# Refining a nanobody against a Chloroflexota protein domain

The target is a protein from unclassified Chloroflexota containing a gamma-butyrobetaine hydroxylase-like N-terminal domain.

Target sequence: MHADRGAGTLEIEWPDGHRTVYDAPTLRWLCPCASCRGEAGMPGWLDSNPTLTPEQTRLVDAVLVGSYALCPTWADGHHTGIYPFERLREACPCPEDVARRAAAAEGGRR

Starting nanobody: QVQLQESGGGLVQPGGSLRLSCAASGTPLRYSSLGWYRQAPGKERELVASISSFDTTVYAESVEGRFTISRDNVKNTLYLQMNSLKPEDTAMYYCRDYFFESWGQGTQVTVSS

Computed backbone of the complex, before any changes:
């Protein structure tokens, strides 16, 4: 896998040659960290559907976490989100991947 | 925490219509890739329809032309409009968020005379 930061986007090229693009606001709203999503019955701060500042949605870096995930850093300093590549691929919004999900049998380890 | 809750199922005659709802909390659906799945007794869960965060939709062949997936970003709710219902559409229907791998509890649709 290869991940590359563009002008307000994150692009991922997968081993099968497919390319996924997330815009920065979408990626920020998907942040899976406990502060953003909540834990142990406590709501996360994104639960209130806040208005995000430009700094909260500006991607300044993204680093690999082992071989399984990506950790973005945002201009507001937020850097606690660990985004598994499997989930990034499963949620890929491109028309090709949406069509492929319809052709695949449901089931398995997912 | 992302939570999904389906509603709108019920008993309906062949040829009838139902609209299923999936209310979401913990994430705005505007940014989500989502799907409706169904599982009939003794069968595997199968995709019915999906919608991406870019509003790209896809339908299972068995429901194309009869079912419509949509989302309301103001109400934060995913919908499945089901028209021309057939007995083979009888199943428990579930909504899914692909990124968070969340499922709802399901809502039963039963199509019989």
């Amino acid at each position: 896998m290869h991940a590359d930061r563009g002008a307000g986007t994150l692009e991922i090229e997968w081993p099968d040659g497919h390319r996924t693009v997330y815009d920065a606001p979408t990626l920020r709203w998907l942040c899976p960290c406990a502060s953003c999503r909540g834990e142990a019955g406590m709501p996360g701060w994104l639960d209130s559907n806040p208005t995000l500042t430009p700094e909260q949605t500006r991607l300044v870096d993204a680093v690999l976490v082992g071989s399984y995930a990506l950790c973005p850093t945002w201009a507001d300093g937020h850097h606690t989100g660990i985004y598994p590549f499997e989930r990034l691929r499963e949620a890929c919004p491109c028309p090709e991947d949406v069509a492929r999900r319809a052709a695949a049998a449901e089931g398995g380890r997912r | 925490q992302v939570q999904l809750q389906e509603s709108g199922g019920g008993l309906v005659q062949p040829g009838g219509s139902l609209r299923l709802s999936c209310a979401a909390s913990g994430t705005p659906l505007r940014y989500s890739s989502l799907g409706w799945y169904r599982q009939a007794p003794g069968k595997e869960r199968e995709l019915v329809a999906s919608i991406s965060s870019f509003d790209t939709t896809v339908y299972a062949e068995s429901v194309e032309g009869r079912f419509t997936i949509s989302r309301d970003n103001v109400k934060n709710t995913l919908y499945l409009q089901m028209n021309s219902l057939k007995p083979e559409d009888t199943a428990m229907y579930y909504c899914r968020d692909y990124f968070f791998e969340s499922w709802g509890q399901g809502t039963q649709v039963t199509v019989s005379s």

The site combines helical residues, including the target's W29, L30, R87, A91 and V98, with loop residues such as P32 and P93. Numbering runs sequentially along each chain rather than following an antibody scheme. All structures and binding effects here are computed, not measured. Each variant is compared with the working design, the best one so far.

## 1. T56→N

The binder's T56, in CDR2, rests against target P95 and V98. Carrying T56→N, the binder is predicted to bind more readily. Asparagine keeps that packing and adds a hydrogen bond to the backbone of target P93, probably because its amide reaches farther than threonine's hydroxyl. Binder V58 also picks up target A99. This becomes the working design.

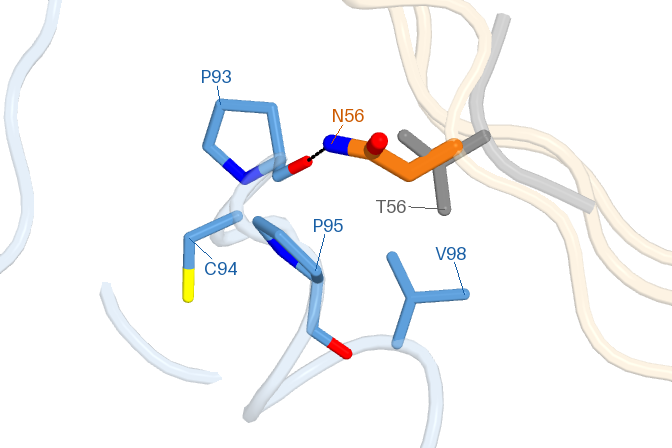
T56→N beside target P93, P95 and V98, with the old side chain gray, the new one orange and target residues blue. Only one of the repeated predictions is pictured each time, with dashes for its possible hydrogen bonds; the discussion ignores those that don't recur across predictions.

## 2. E101→G

In CDR3, the binder's E101 lies against target R87 and forms a salt bridge with it. Once E101→G is introduced, predicted binding weakens. Glycine hardly reaches the arginine, and a new backbone hydrogen bond from binder F99 to that residue apparently cannot replace the charge pair.

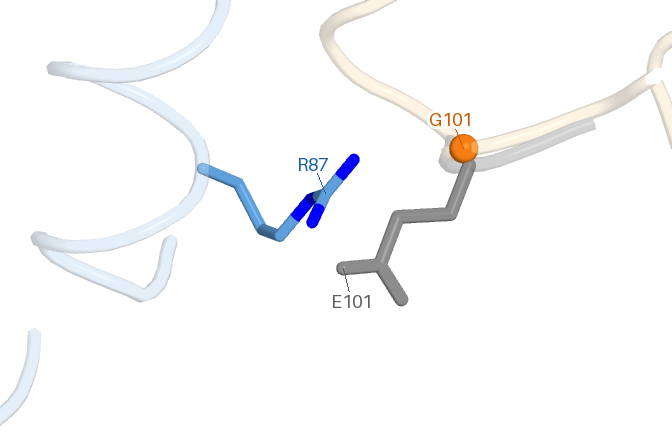
E101→G beside target R87.

## 3. S53→R

The binder's S53, in CDR2, only grazes target P93. With S53→R, the modelled grip is far worse. No reliable bound arrangement emerges, perhaps because a long side chain has no room here.

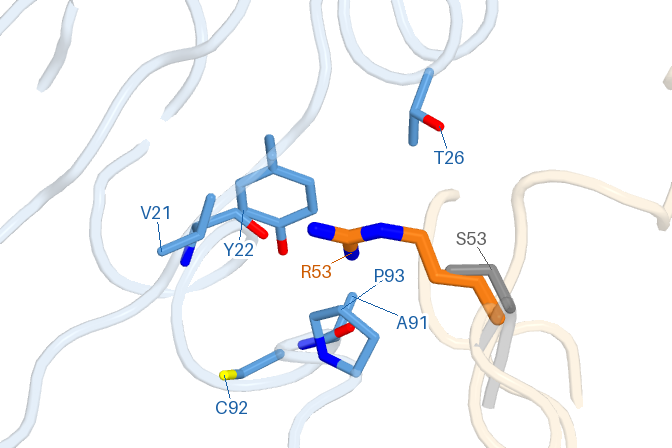
S53→R, overlaid on the earlier design's pose, near target Y22, T26, A91 and P93.

## 4. N56→K

The binder's N56 hydrogen-bonds to the target's P93 backbone and touches P95 and V98. After N56→K, the binder is expected to bind less readily. Lysine retains only the contact with target P95, and binder S50 loses a hydrogen bond to target R101. The long, charged chain seems a poor substitute for a compact amide.

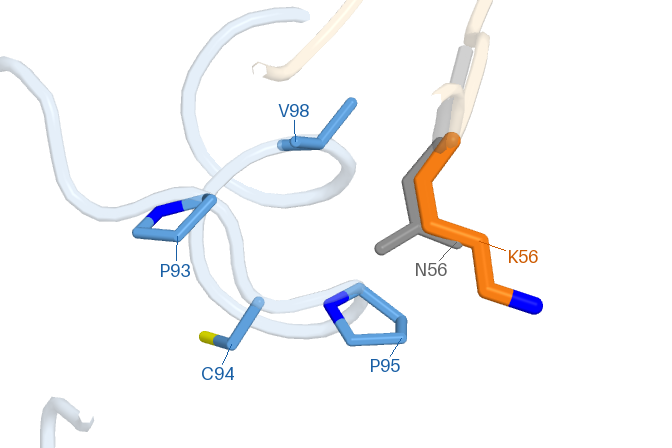
N56→K beside target P93, P95 and V98.

## 5. P28→V

In CDR1, the binder's P28 sits against target W29. P28→V makes it a much weaker binder in the prediction, with no dependable placement on the target. Proline stacks well on aromatic rings and stiffens loops, and valine may fall short in either role.

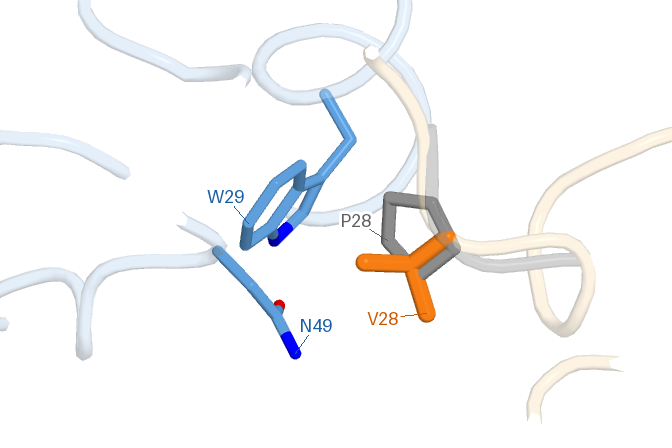
P28→V near target W29 and N49.

## 6. S53→M

The binder's S53 lies at the edge of target P93. With S53→M, the computed grip is much poorer, and the complex cannot be modelled with confidence. Neutral methionine fares like arginine, which points to size more than charge.

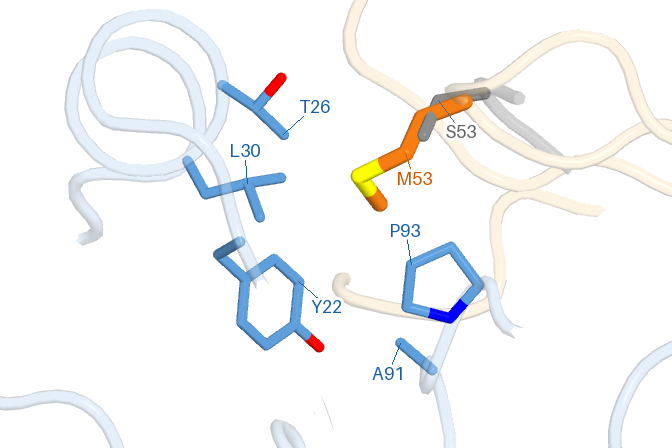
S53→M near target Y22, T26, L30, A91 and P93.

## 7. Y98→K

The binder's Y98, in CDR3, lies across target E90, A91 and R101. Carrying Y98→K, the binder is predicted to bind far less readily, and no convincing complex forms. Lysine removes a broad ring and would put positive charge near the target's arginine, either of which could hurt.

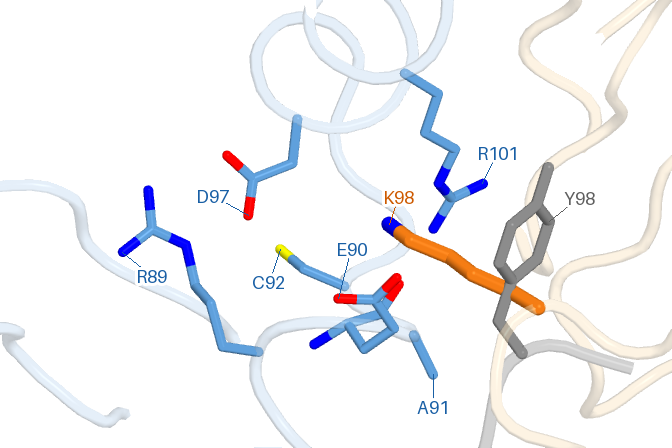
Y98→K, overlaid on the earlier design's pose, near target E90, A91 and R101.

## 8. T57→S

The binder's T57, in CDR2, just brushes target V98. Once T57→S is introduced, predicted affinity falls. Serine touches as lightly, but binder S50, N56 and R96 lose their contacts with target R101, V98 and E90, respectively. Threonine's branched side chain may help hold the local backbone in shape.

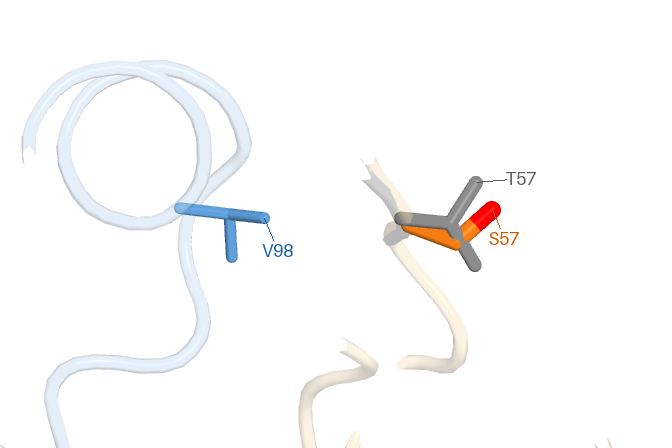
T57→S beside target V98.

## 9. S52→E

In CDR2, the binder's S52 nestles against target P93 and hydrogen-bonds to its backbone. With S52→E, the modelled grip is far worse, leaving no trustworthy binding position. Glutamate is probably too long, and it cannot donate a hydrogen bond to a backbone carbonyl.

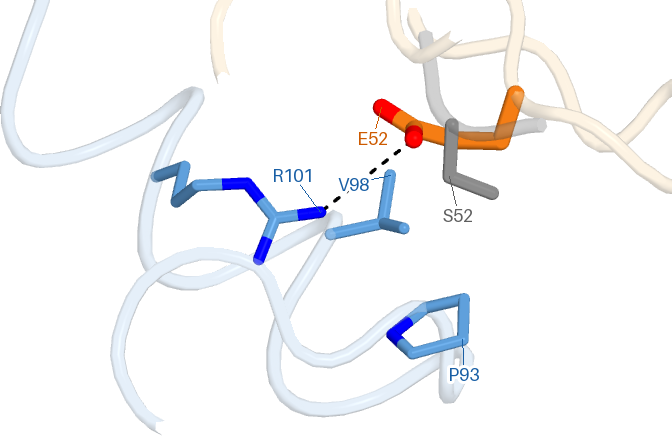
S52→E near target P93, V98 and R101.

## 10. N56→D

The binder's N56 links to the target's P93 backbone while resting on P95 and V98. After N56→D, the binder is expected to bind much less readily. Only the contact with target P95 survives at this position. Aspartate has nearly asparagine's shape but lacks its NH₂ donor, suggesting that the neutral, donating amide is what counts.

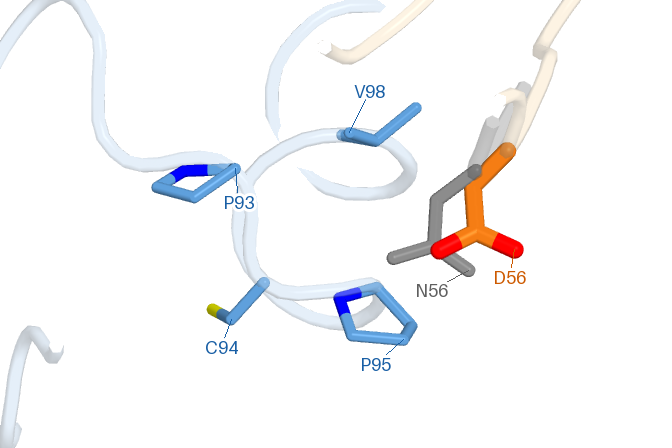
N56→D beside target P93, P95 and V98.

## 11. S50→T

The binder's S50, in CDR2, hydrogen-bonds to target R101. S50→T yields a weaker binder in the model. Threonine loses that bond and only skims target V98, which binder N56 no longer packs against. The added methyl may crowd this spot.

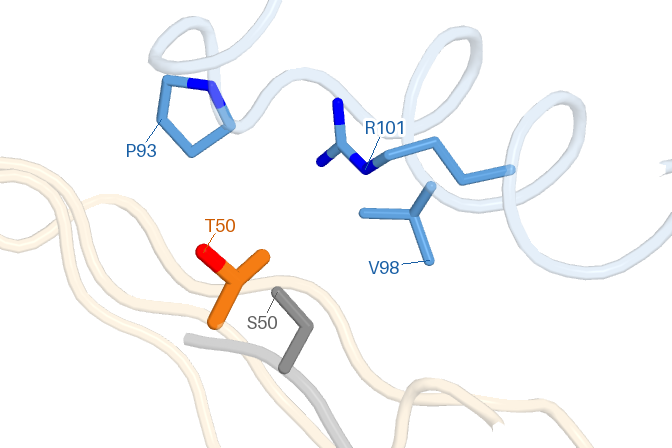
S50→T near target P93, V98 and R101.

## 12. T27→N

In CDR1, the binder's T27 lightly touches target W29 and R37. With T27→N, the predicted grip is about the same. Asparagine hydrogen-bonds to target R37, and binder F99's backbone bonds to target R87, but binder R96 and E101 lose their salt bridges to target E90 and R87. Gains and losses may cancel, and the working design keeps T27.

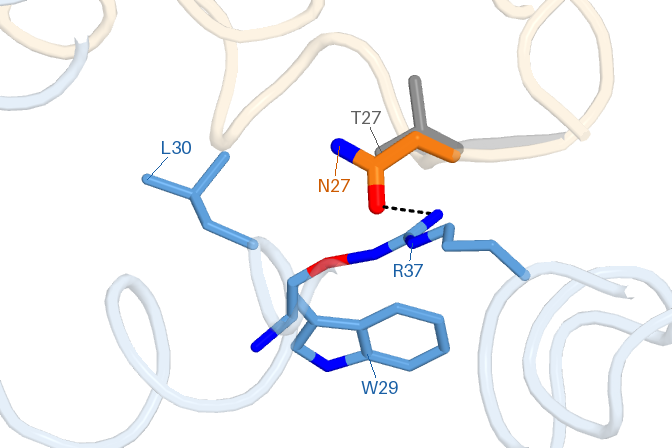
T27→N near target W29, L30 and R37.

## 13. Y98→M

The ring of binder Y98 spans target E90, A91 and R101. Carrying Y98→M, the binder is computed to bind less readily. Methionine still covers target E90 and A91 but misses R101, while binder S50's hydrogen bond and binder E101's salt bridge disappear. A flexible nonpolar chain seems to replace only part of the ring.

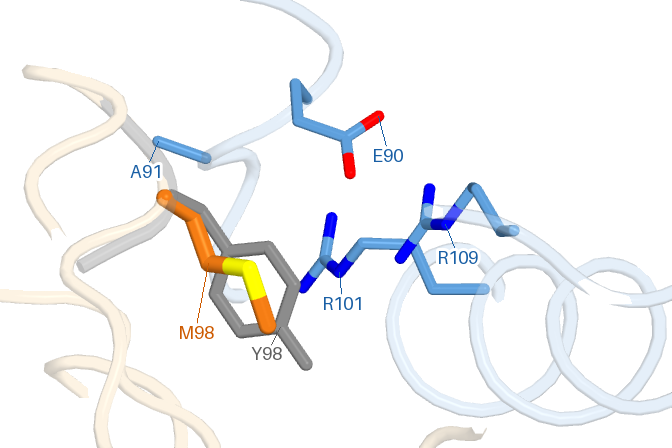
Y98→M near target E90, A91 and R101.

## 14. F54→L

The binder's F54, in CDR2, leans on target P93. Once F54→L is introduced, it becomes a tighter binder in the prediction. Leucine touches the same proline, and binder Y98 lets go of target E90, so the contacts do not explain the gain. Leucine may simply fit better. It joins N56 in the working design.

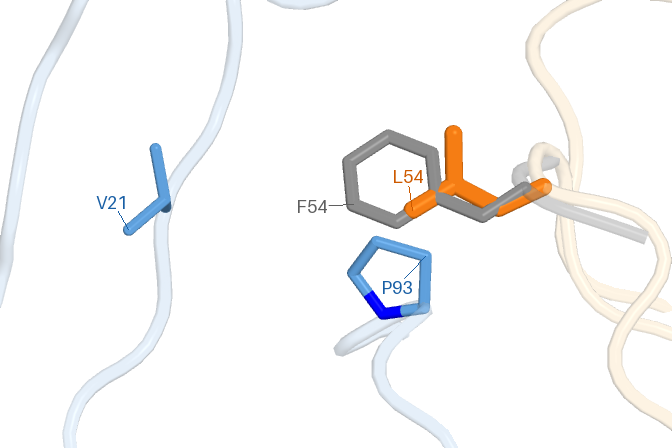
F54→L near target V21 and P93.

## 15. S50→Q

The hydroxyl of binder S50 bonds to target R101. With S50→Q, the modelled grip is worse. Glutamine keeps the bond and reaches target V98, but binder L47, N56 and V58 lose packing against target R101, V98 and A99, respectively. As with threonine, extra bulk appears to disturb the neighbors.

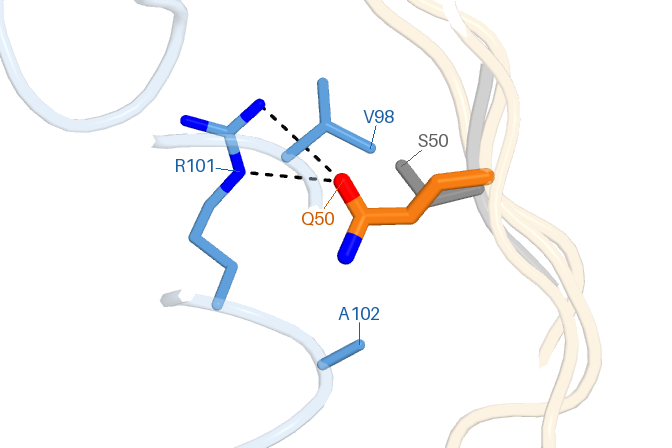
S50→Q near target V98, R101 and A102.

## 16. L54→V

The binder's L54 rests on target P93. After L54→V, the binder is expected to bind less readily. Valine still touches the proline, and binder Y98 regains target E90, so contacts again offer little explanation. Leucine may strike a balance between short valine and bulky phenylalanine.

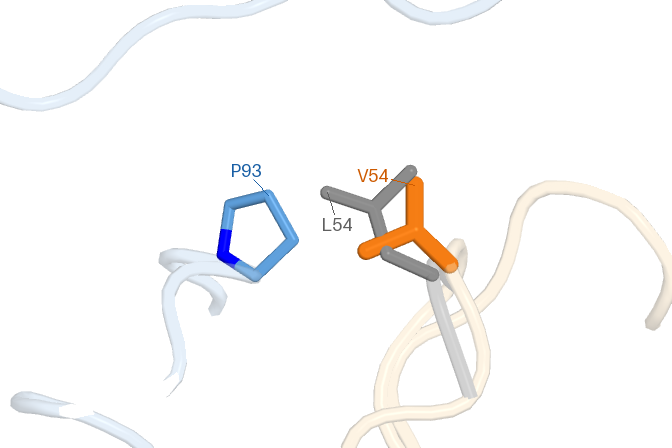
L54→V beside target P93.

## 17. F100→L

In CDR3, the binder's F100 fits against target L30, P32 and R37. F100→L makes predicted binding far weaker, with no credible docked structure. Leucine probably lacks the reach and flat face needed to span these residues.

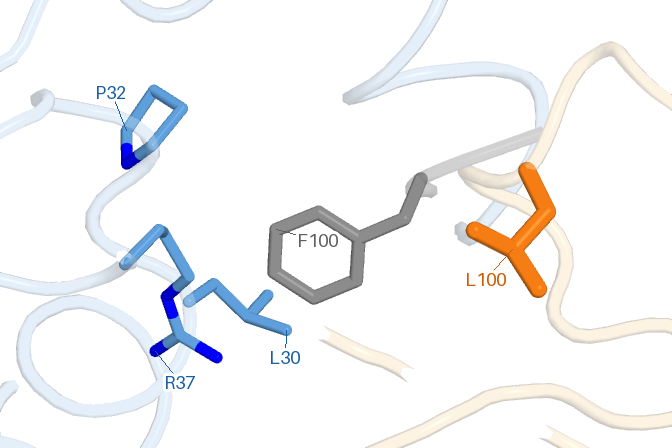
F100→L, overlaid on the earlier design's pose, near target L30, P32 and R37.

## 18. Y98→N

In the current working design, binder Y98 covers target A91 and R101. With Y98→N, the computed grip is much worse. Asparagine merely grazes target E90. Binder S33 loses its hydrogen bond to the target's A91 backbone, and binder L47 and S50 release target R101. The ring likely supports these surrounding contacts.

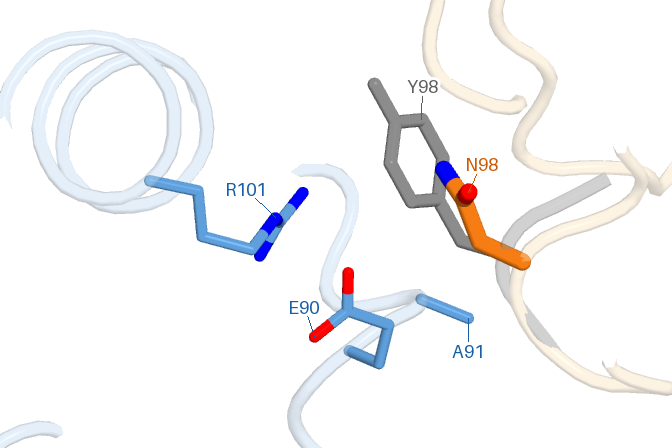
Y98→N near target E90, A91 and R101.

## 19. Y98→D

The binder's Y98 presses on target A91 and R101. Carrying Y98→D, the binder is predicted to bind far less readily. Aspartate forms a salt bridge with target R101, yet binder S33, L47 and S50 lose the same contacts as with asparagine. A charge pair apparently cannot make up for the missing aromatic surface.

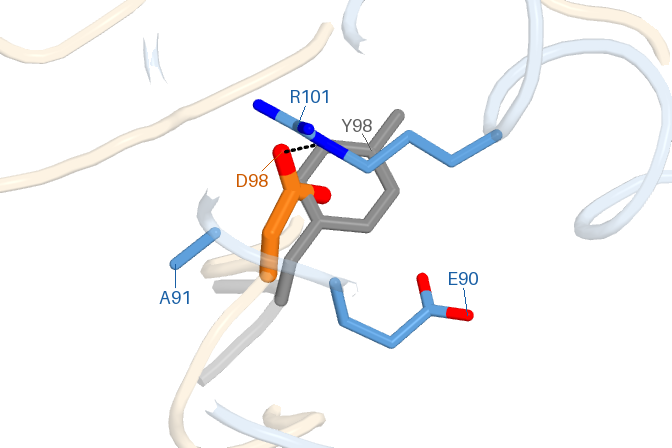
Y98→D near target E90, A91 and R101.

## The resulting design

The best design carries F54→L + T56→N. It is predicted to bind far better than the starting nanobody, with moderate confidence in the modelled interface.

Final sequence: QVQLQESGGGLVQPGGSLRLSCAASGTPLRYSSLGWYRQAPGKERELVASISSLDNTVYAESVEGRFTISRDNVKNTLYLQMNSLKPEDTAMYYCRDYFFESWGQGTQVTVSS

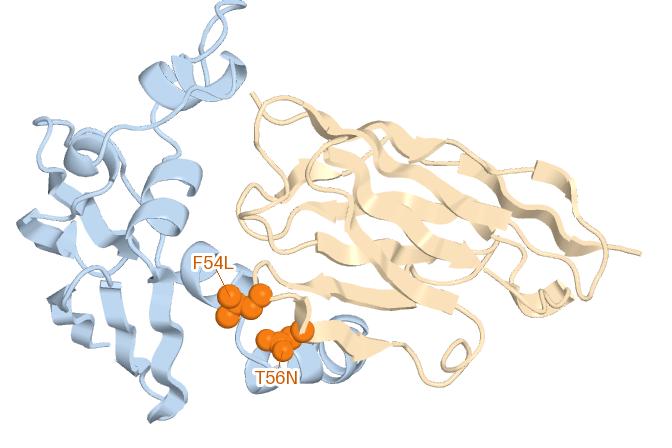
The whole final complex, with the target pale blue, the binder pale orange and the changed side chains as orange spheres.

## What this target wants from a binder

The predictions favor aromatic CDR3 side chains: binder Y98 over target A91 and R101, and binder F100 against target L30, P32 and R37. Binder F99, never varied, contacts target L30, Y83, R87, L88 and A91. An acidic residue at binder position 101 suits target R87, and proline at binder position 28 suits target W29.

Around target P93, they favor a closely fitted CDR2, with leucine at binder position 54 and hydrogen-bond donors S52 and N56 facing the target backbone. Binder S50 and S53 do best left small, and T57 left branched.

The models argue against enlarging the CDR2 serines, placing either charge at binder position 56, or giving up the rings of binder Y98 and F100. A new hydrogen bond or salt bridge is no promise of better predicted binding when neighboring contacts are lost along the way.